Student: The target is a glycosyltransferase family 2 protein from a Verrucomicrobiota bacterium: MKVSVIIPVRDGARYIVSAIESVLGQTRPPAEVLVIDDGSRDGTKDIVSQLCACGVRLIRQRPAGAAAARNHGVKLARYDLFAFLDADDLWTSTKLEQQYAELRSDAALDMVFGHVRHFVSPDVEPTVRAKLRCPEESISGPHIGTMLIRREAFERVGSFETEWEIGEFLAWYARAQLLGLREKMLPAVLLERRLHTANQGILKRSERSAYVHILKKILDRRREDQLKLTLL

The starting nanobody, numbered sequentially rather than by an antibody scheme, is: QVQLVESGGGLVQPRGSLRLSCAASGFTDGITYISWYRQAPGKEREMVSTIYLKFGVKNYSDSVKGRFTISRDNAKNTVYLHMNSLKPEDTAVYYCNAETKTESPWGQGTQVTVSS

Backbone model:
Amino acid sequence: MKVSVIIPVRDGARYIVSAIESVLGQTRPPAEVLVIDDGSRDGTKDIVSQLCACGVRLIRQRPAGAAAARNHGVKLARYDLFAFLDADDLWTSTKLEQQYAELRSDAALDMVFGHVRHFVSPDVEPTVRAKLRCPEESISGPHIGTMLIRREAFERVGSFETEWEIGEFLAWYARAQLLGLREKMLPAVLLERRLHTANQGILKRSERSAYVHILKKILDRRREDQLKLTLL
Amino acid sequence: QVQLVESGGGLVQPRGSLRLSCAASGFTDGITYISWYRQAPGKEREMVSTIYLKFGVKNYSDSVKGRFTISRDNAKNTVYLHMNSLKPEDTAVYYCNAETKTESPWGQGTQVTVSS
Repeated sequence: MKVSVIIPVRDGARYIVSAIESVLGQTRPPAEVLVIDDGSRDGTKDIVSQLCACGVRLIRQRPAGAAAARNHGVKLARYDLFAFLDADDLWTSTKLEQQYAELRSDAALDMVFGHVRHFVSPDVEPTVRAKLRCPEESISGPHIGTMLIRREAFERVGSFETEWEIGEFLAWYARAQLLGLREKMLPAVLLERRLHTANQGILKRSERSAYVHILKKILDRRREDQLKLTLL
Repeated sequence: QVQLVESGGGLVQPRGSLRLSCAASGFTDGITYISWYRQAPGKEREMVSTIYLKFGVKNYSDSVKGRFTISRDNAKNTVYLHMNSLKPEDTAVYYCNAETKTESPWGQGTQVTVSS
């Protein structure tokens, strides 16, 4: 089994190299790395092009958002397993090795997750750093950046919905749960999520009210589907 | 103790050249990248060039692209900024910054002055 890694990016020149290096530096490297450039206006294209000699594939698209970029990468992916990494985050060095071992030992397992640890990006200015709330403890909830999934299992769930401004993975994961995908959560930290000024506004403005709104829409849609199939 | 020491600044005429050096020492974590920044009087510090050490990826701001070259000495933790075709607008204090997983220390800076 071989892994295709999909990295959506828009205006990621500051962090994209470190993200790609964390993928290429895995103790069990992927078979391919697809960087889907969602219409970047900064130096992202020029920077990522220097990594094409290392086996990175750069694919450009018209701006359509992260969900669309991930779906585009899935369509172009050649191999048996999918993994996703946001352009501003990092994988821990043994992520793919640990998750591959789980999938190899259990053919009934569809996808594997791990823990997330947050860190404040070292380039954040001290005054801004003091305002960022960085959890010390790792987080064990499912996150797209920790997922390693079989191609056939992903295809059963289907593509990410592009109508969500945020929470597209939450919506996808909820659908996976409804379909009964078999999952495992490893206790190890597999993703280090970068906190920086560019992603701070999403957390401040939308974290609670938008999350509740998205969750309500998902639950309402599911009640309608369940009522059609399982009433009585 | 982690240290970054810049050297090579000075006064130069327009269209002249300088080479800045950044010597890194005391790092116990692997250095991911080394950057040059500059700060002109009354302006914010801005990125000039970055070199990522693992695969040798290099980045340049638009204002220096084609004129400046970043490089490193693999035998030493030393990074160079080769500055050519200097302009009065390049006058600034130049700072070296290194990033590891956990920290992003700065040097004390070296003055570059391009006469007008």

How does it sit?

Tutor: All structures and binding effects here are computed estimates, untested by experiment. In CDR2, the binder's Y52, F55, V57 and N59 cover a helical patch that includes the target's V17, E21, L24, I47 and L51. The binder's K58 backbone hydrogen-bonds to the target's Q50, and framework K65 pairs with the target's D46. In CDR3, E99 and S104 rest on the target's P122, while E99 and K101 form salt bridges to its R194 and E192.

Student: Taking this as our template, the best design so far, does Y52->I/E99->D push predicted affinity up or down?

Tutor: Sharply down. Y52 lies against the target's V17, and E99 reaches its R194. Branching at 52 or a shorter acid at 99 could disturb these contacts, but the variant has no reliable placement, and the edits can't be separated.

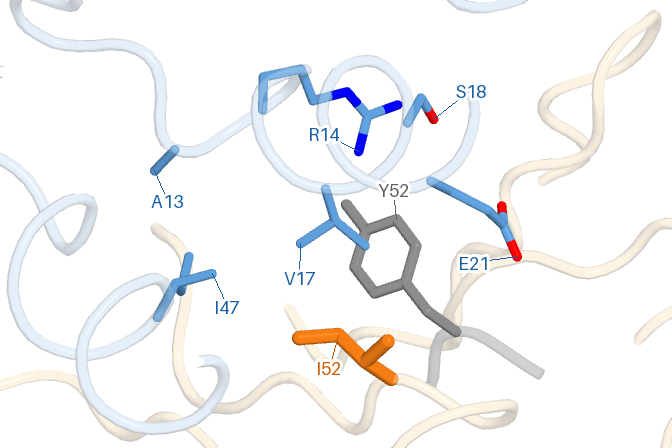
Y52->I near the target's V17 and I47, with the old side chain gray, the new one orange and target residues blue. Each close-up shows one of several predicted models, with close polar atoms joined by dashes; the discussion ignores those that don't recur across predictions.

Student: Is the N59->W design predicted to bind more tightly than the template?

Tutor: No, far more weakly. N59 rests against the target's I47, and with tryptophan the binding position becomes uncertain. The large ring may simply not fit.

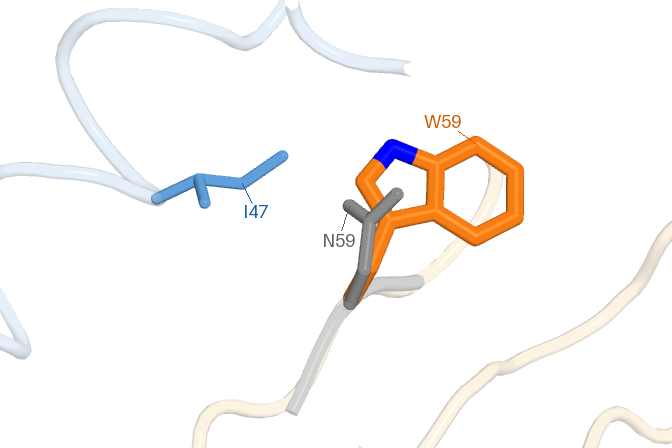
N59->W beside the target's I47.

Student: How does V57->K stack up on predicted binding?

Tutor: Far behind, with no dependable pose. V57 nestles among the target's V17, Q50 and L51, and burying a charge in such greasy surroundings is probably costly.

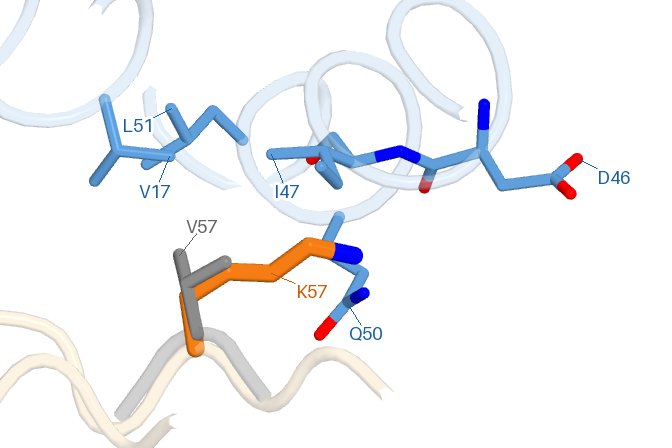
V57->K, laid onto the earlier design's pose, near the target's V17, Q50 and L51.

Student: Which way does V57->F/K101->R move expected affinity?

Tutor: Steeply down, and the placement is again uncertain. Phenylalanine may crowd the valine's niche, while arginine preserves the charge that pairs with the target's E192. I suspect the ring, but both change together.

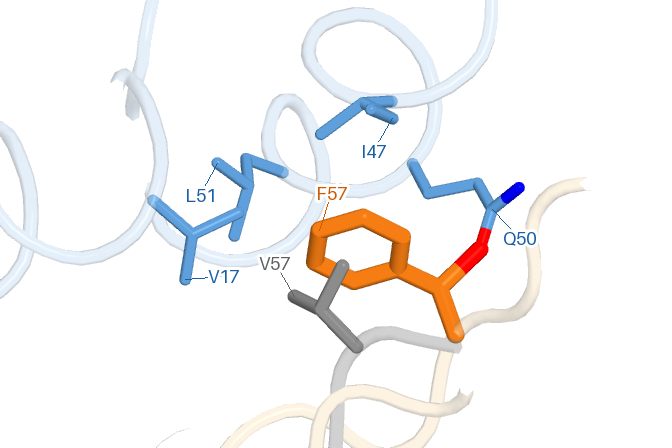
V57->F among the target's V17, I47, Q50 and L51.

Student: Does K54->Y, in CDR2, tighten modeled binding?

Tutor: No, it weakens it. Lysine only grazes the target's E21 and G25, and tyrosine just brushes E21. Losing a positive charge near that acid might matter, though such faint contacts explain little.

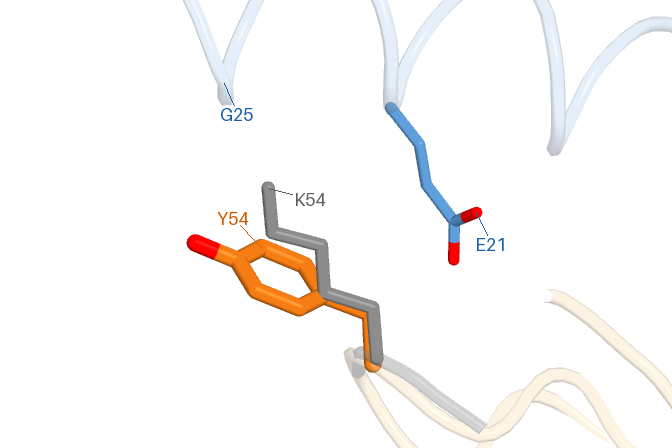
K54->Y near the target's E21 and G25.

Student: Where does V57->H/S104->V stand against the template?

Tutor: Far behind in predicted binding, with no trustworthy pose. A polar ring replaces the valine on the helical patch, and a branched side chain replaces the serine on the target's P122. Either could be responsible.

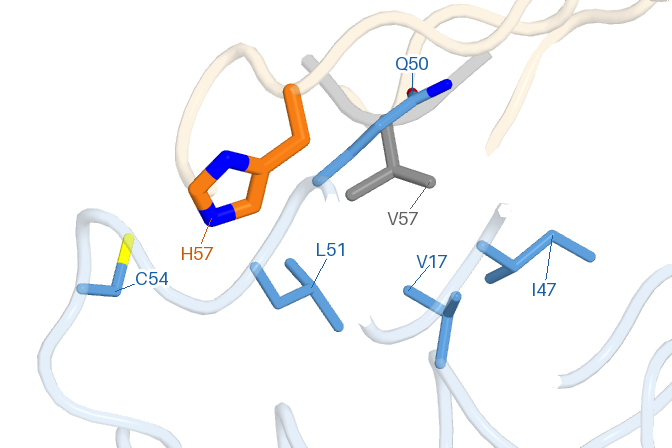
V57->H near the target's V17, Q50 and L51.

Student: Does Y52->D/E103->M raise or lower predicted affinity?

Tutor: Neither, it seems, so the template stays. D52 still meets the target's V17, but sits near the like-charged E21. In CDR3, M103 skims the target's P122 as the glutamate does. The binder's E99 loses its bridge to R194, while its Y33 gains packing on V17 and hydrogen bonds to the target's S18. Gains and losses may cancel.

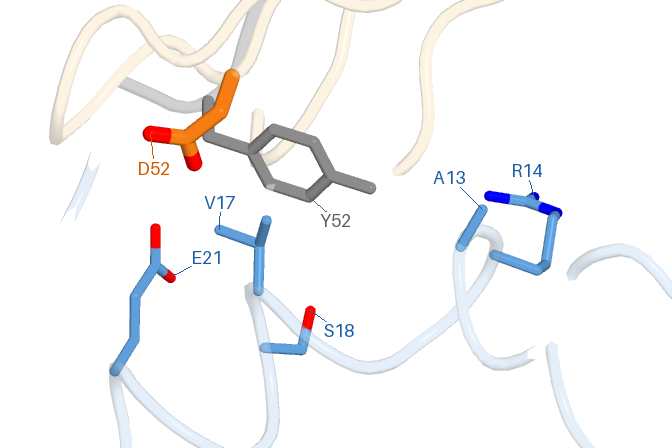
Y52->D near the target's V17, S18 and E21.

Student: Should we expect tighter binding from Y52->G/K54->S?

Tutor: No, much weaker, with no settled placement. Glycine removes the side chain covering the target's V17 and may loosen CDR2, while serine removes the charge near its E21. Their shares are unknown.

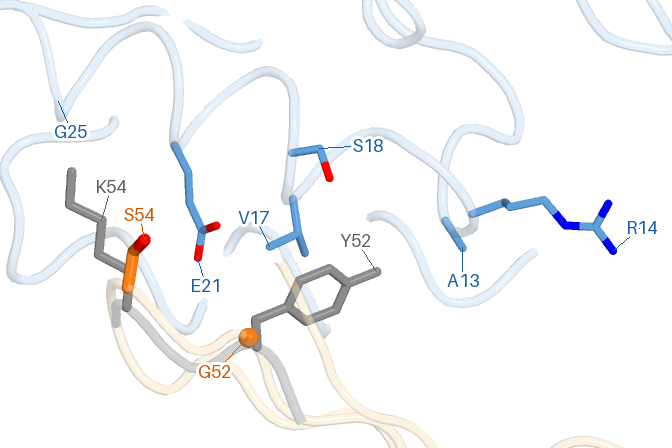
Y52->G/K54->S near the target's V17, E21 and G25.

Student: How does F55->L compare?

Tutor: It is predicted to come out ahead, and becomes the template. Phenylalanine touches the target's E21, L24, L51 and C54, whereas leucine keeps only E21 and L51. The contacts alone don't explain the gain, but perhaps the smaller hydrophobe seats more comfortably.

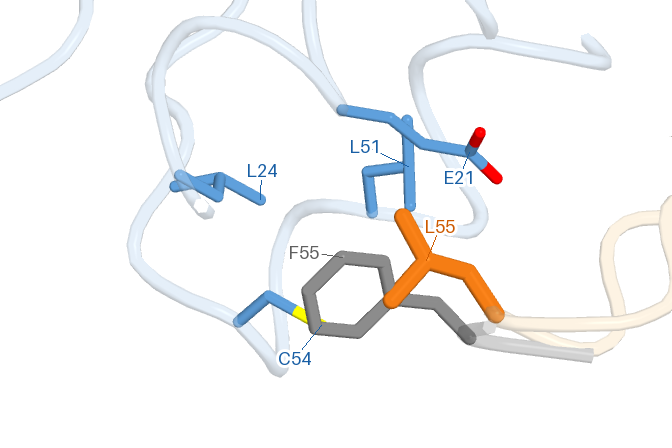
F55->L beside the target's E21, L24, L51 and C54.

Student: Does Y52->W/S104->A send modeled affinity up or down?

Tutor: Up, and both edits carry forward. In the L55 template, Y52 touches the target's V17 and hydrogen-bonds to its R14 backbone. Tryptophan gives up that bond but spans V17 and I47, while A104 keeps serine's contact with P122. Broader hydrophobic cover is a plausible cause, though neither edit is isolated.

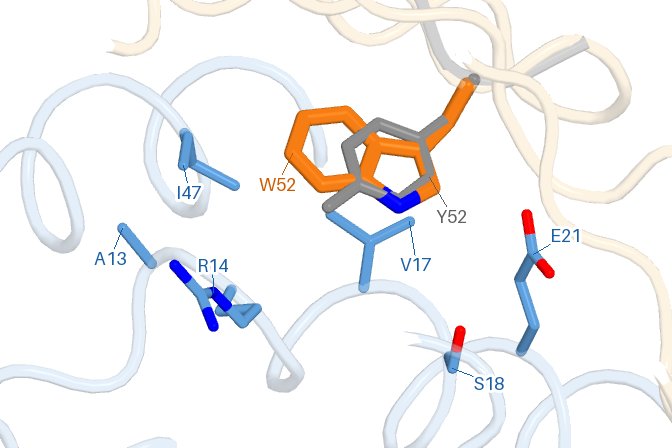
Y52->W near the target's R14, V17 and I47.

Student: Is E99->R expected to bind more tightly?

Tutor: No, far more weakly. Here E99 rests on the target's P122, close to the like-charged D123. Arginine looks complementary, yet it leaves P122 and lies against D123 without forming a salt bridge. That hardly accounts for so large a drop.

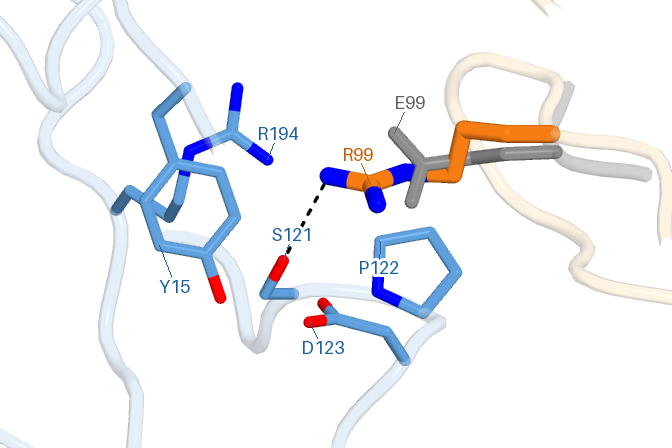
E99->R near the target's P122, D123 and R194.

Student: How does Y33->D, in CDR1, measure up?

Tutor: Ahead on predicted binding, so it joins the template. Tyrosine only brushes the target's D123, and aspartate has no lasting contact with the target. Any benefit is presumably indirect.

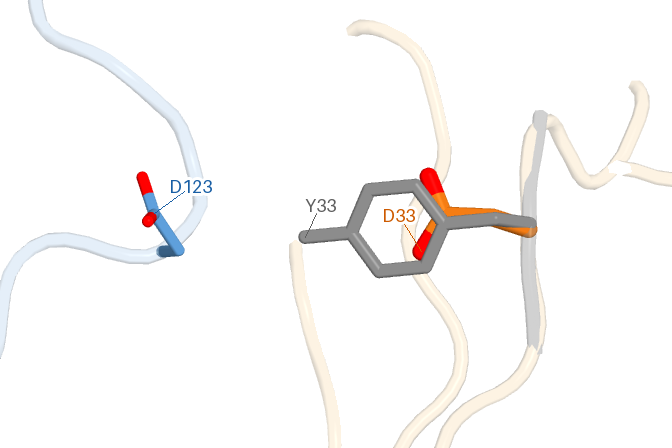
Y33->D with the target's D123.

Student: Does W52->I shift predicted affinity up or down?

Tutor: Far down, leaving the pose uncertain. Isoleucine probably can't reproduce tryptophan's reach across the target's V17 and I47. Size isn't everything, since the earlier aspartate design holds level with rearranged contacts, but being hydrophobic evidently isn't enough.

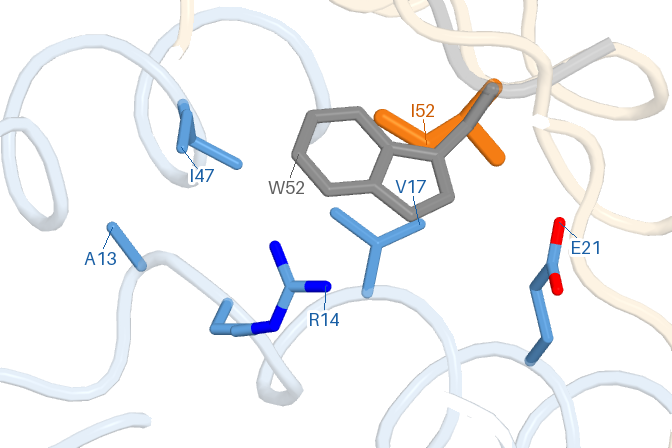
W52->I near the target's V17 and I47.

Student: Does E99->R/K101->R bind more tightly in the model?

Tutor: Yes, and the template takes both edits. Where E99 sits near the like charge of the target's D123, R99 forms a salt bridge to it. It also hydrogen-bonds to the target's R14 backbone, despite that residue's positive charge. K101 only skims P122 in the preceding template, but R101 bridges to the target's E192, though close to its R117. The binder's A104 gains contact with D123 too. E99->R alone fares badly before D33 is present, so the difference could come from R101, D33 or both.

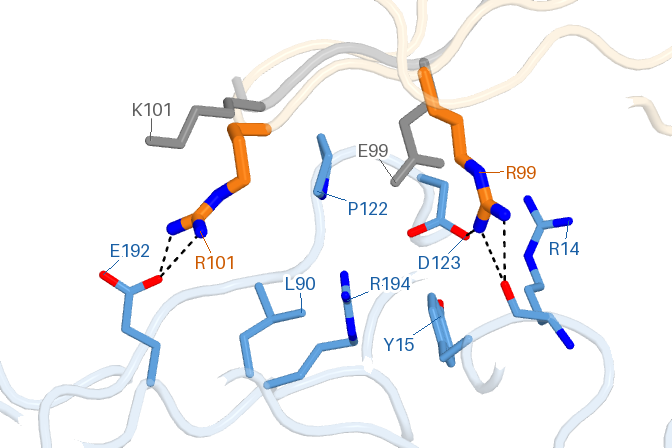
E99->R/K101->R near the target's R14, D123 and E192.

Student: How does V57->Q/T102->H fare against the template?

Tutor: It falls behind in predicted binding. Glutamine touches the target's V17, I47 and L51 just as valine does, and in CDR3, H102 grazes P122 like threonine. Packing on the target's E21 passes from the binder's L55 to K54. A polar amide may suit this greasy spot poorly, but histidine could contribute.

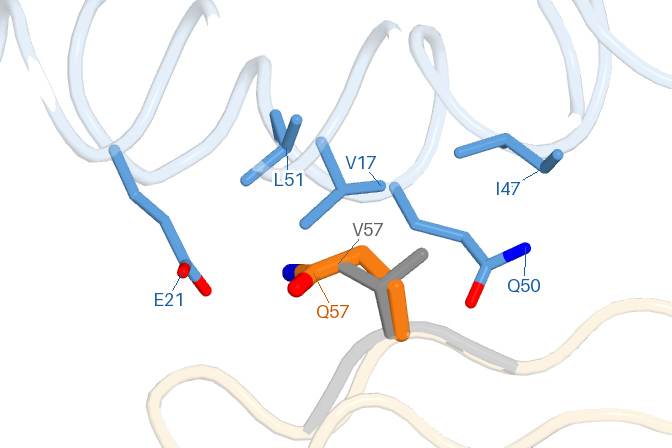
V57->Q among the target's V17, I47 and L51.

Student: Does L55->G take expected affinity up or down?

Tutor: A long way down. Leucine lies against the target's E21 and L51, while glycine scarcely reaches E21, and the binder's V57 loses V17 as well. Leucine probably both fills space and steadies the loop.

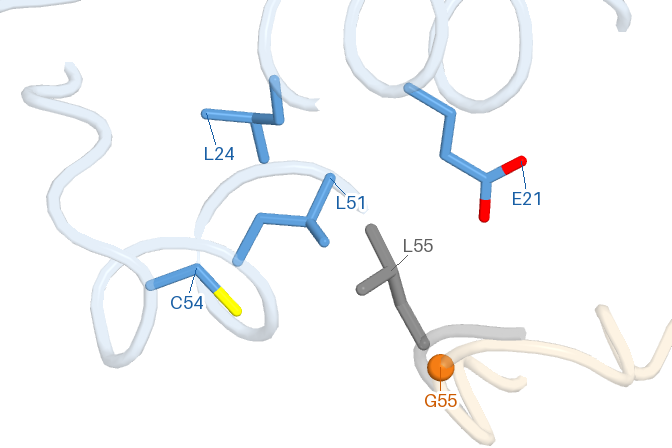
L55->G near the target's E21 and L51.

Student: Which design is best overall?

Tutor: The one carrying Y33->D/Y52->W/F55->L/E99->R/K101->R/S104->A. It is predicted to bind far better than the start, with a confidently modeled interface.

Its sequence is: QVQLVESGGGLVQPRGSLRLSCAASGFTDGITDISWYRQAPGKEREMVSTIWLKLGVKNYSDSVKGRFTISRDNAKNTVYLHMNSLKPEDTAVYYCNARTRTEAPWGQGTQVTVSS

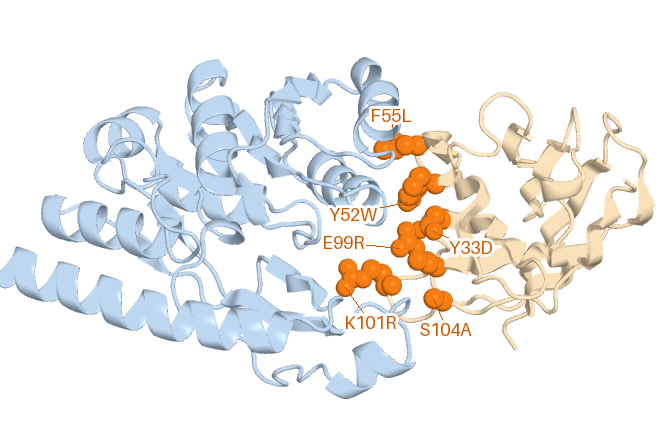
The final complex, with the target pale blue, the binder pale orange and side chains that differ from the start as orange spheres.

Student: So what does this target want from a binder?

Tutor: The predictions favor closely fitted hydrophobic CDR2 side chains over the target's V17, I47 and L51: broad tryptophan at 52, medium-sized leucine at 55 and compact valine at 57. Around them, the binder keeps N59 on I47, the K58 backbone bond to Q50, K65 paired with D46, and a hydrogen bond from framework Y37 to R14. In CDR3, they favor arginines at 99 and 101 together, facing the target's D123 and E192, with D33 present and a small alanine at 104 against P122.

They disfavor isoleucine at 52, tyrosine at 54, glycine at 55 and tryptophan at 59. Every design with a charged, polar or bulky replacement at 57 also falls behind, although most carry a second edit. Arginine at 99 is risky without the neighbors that accompany it in the final design.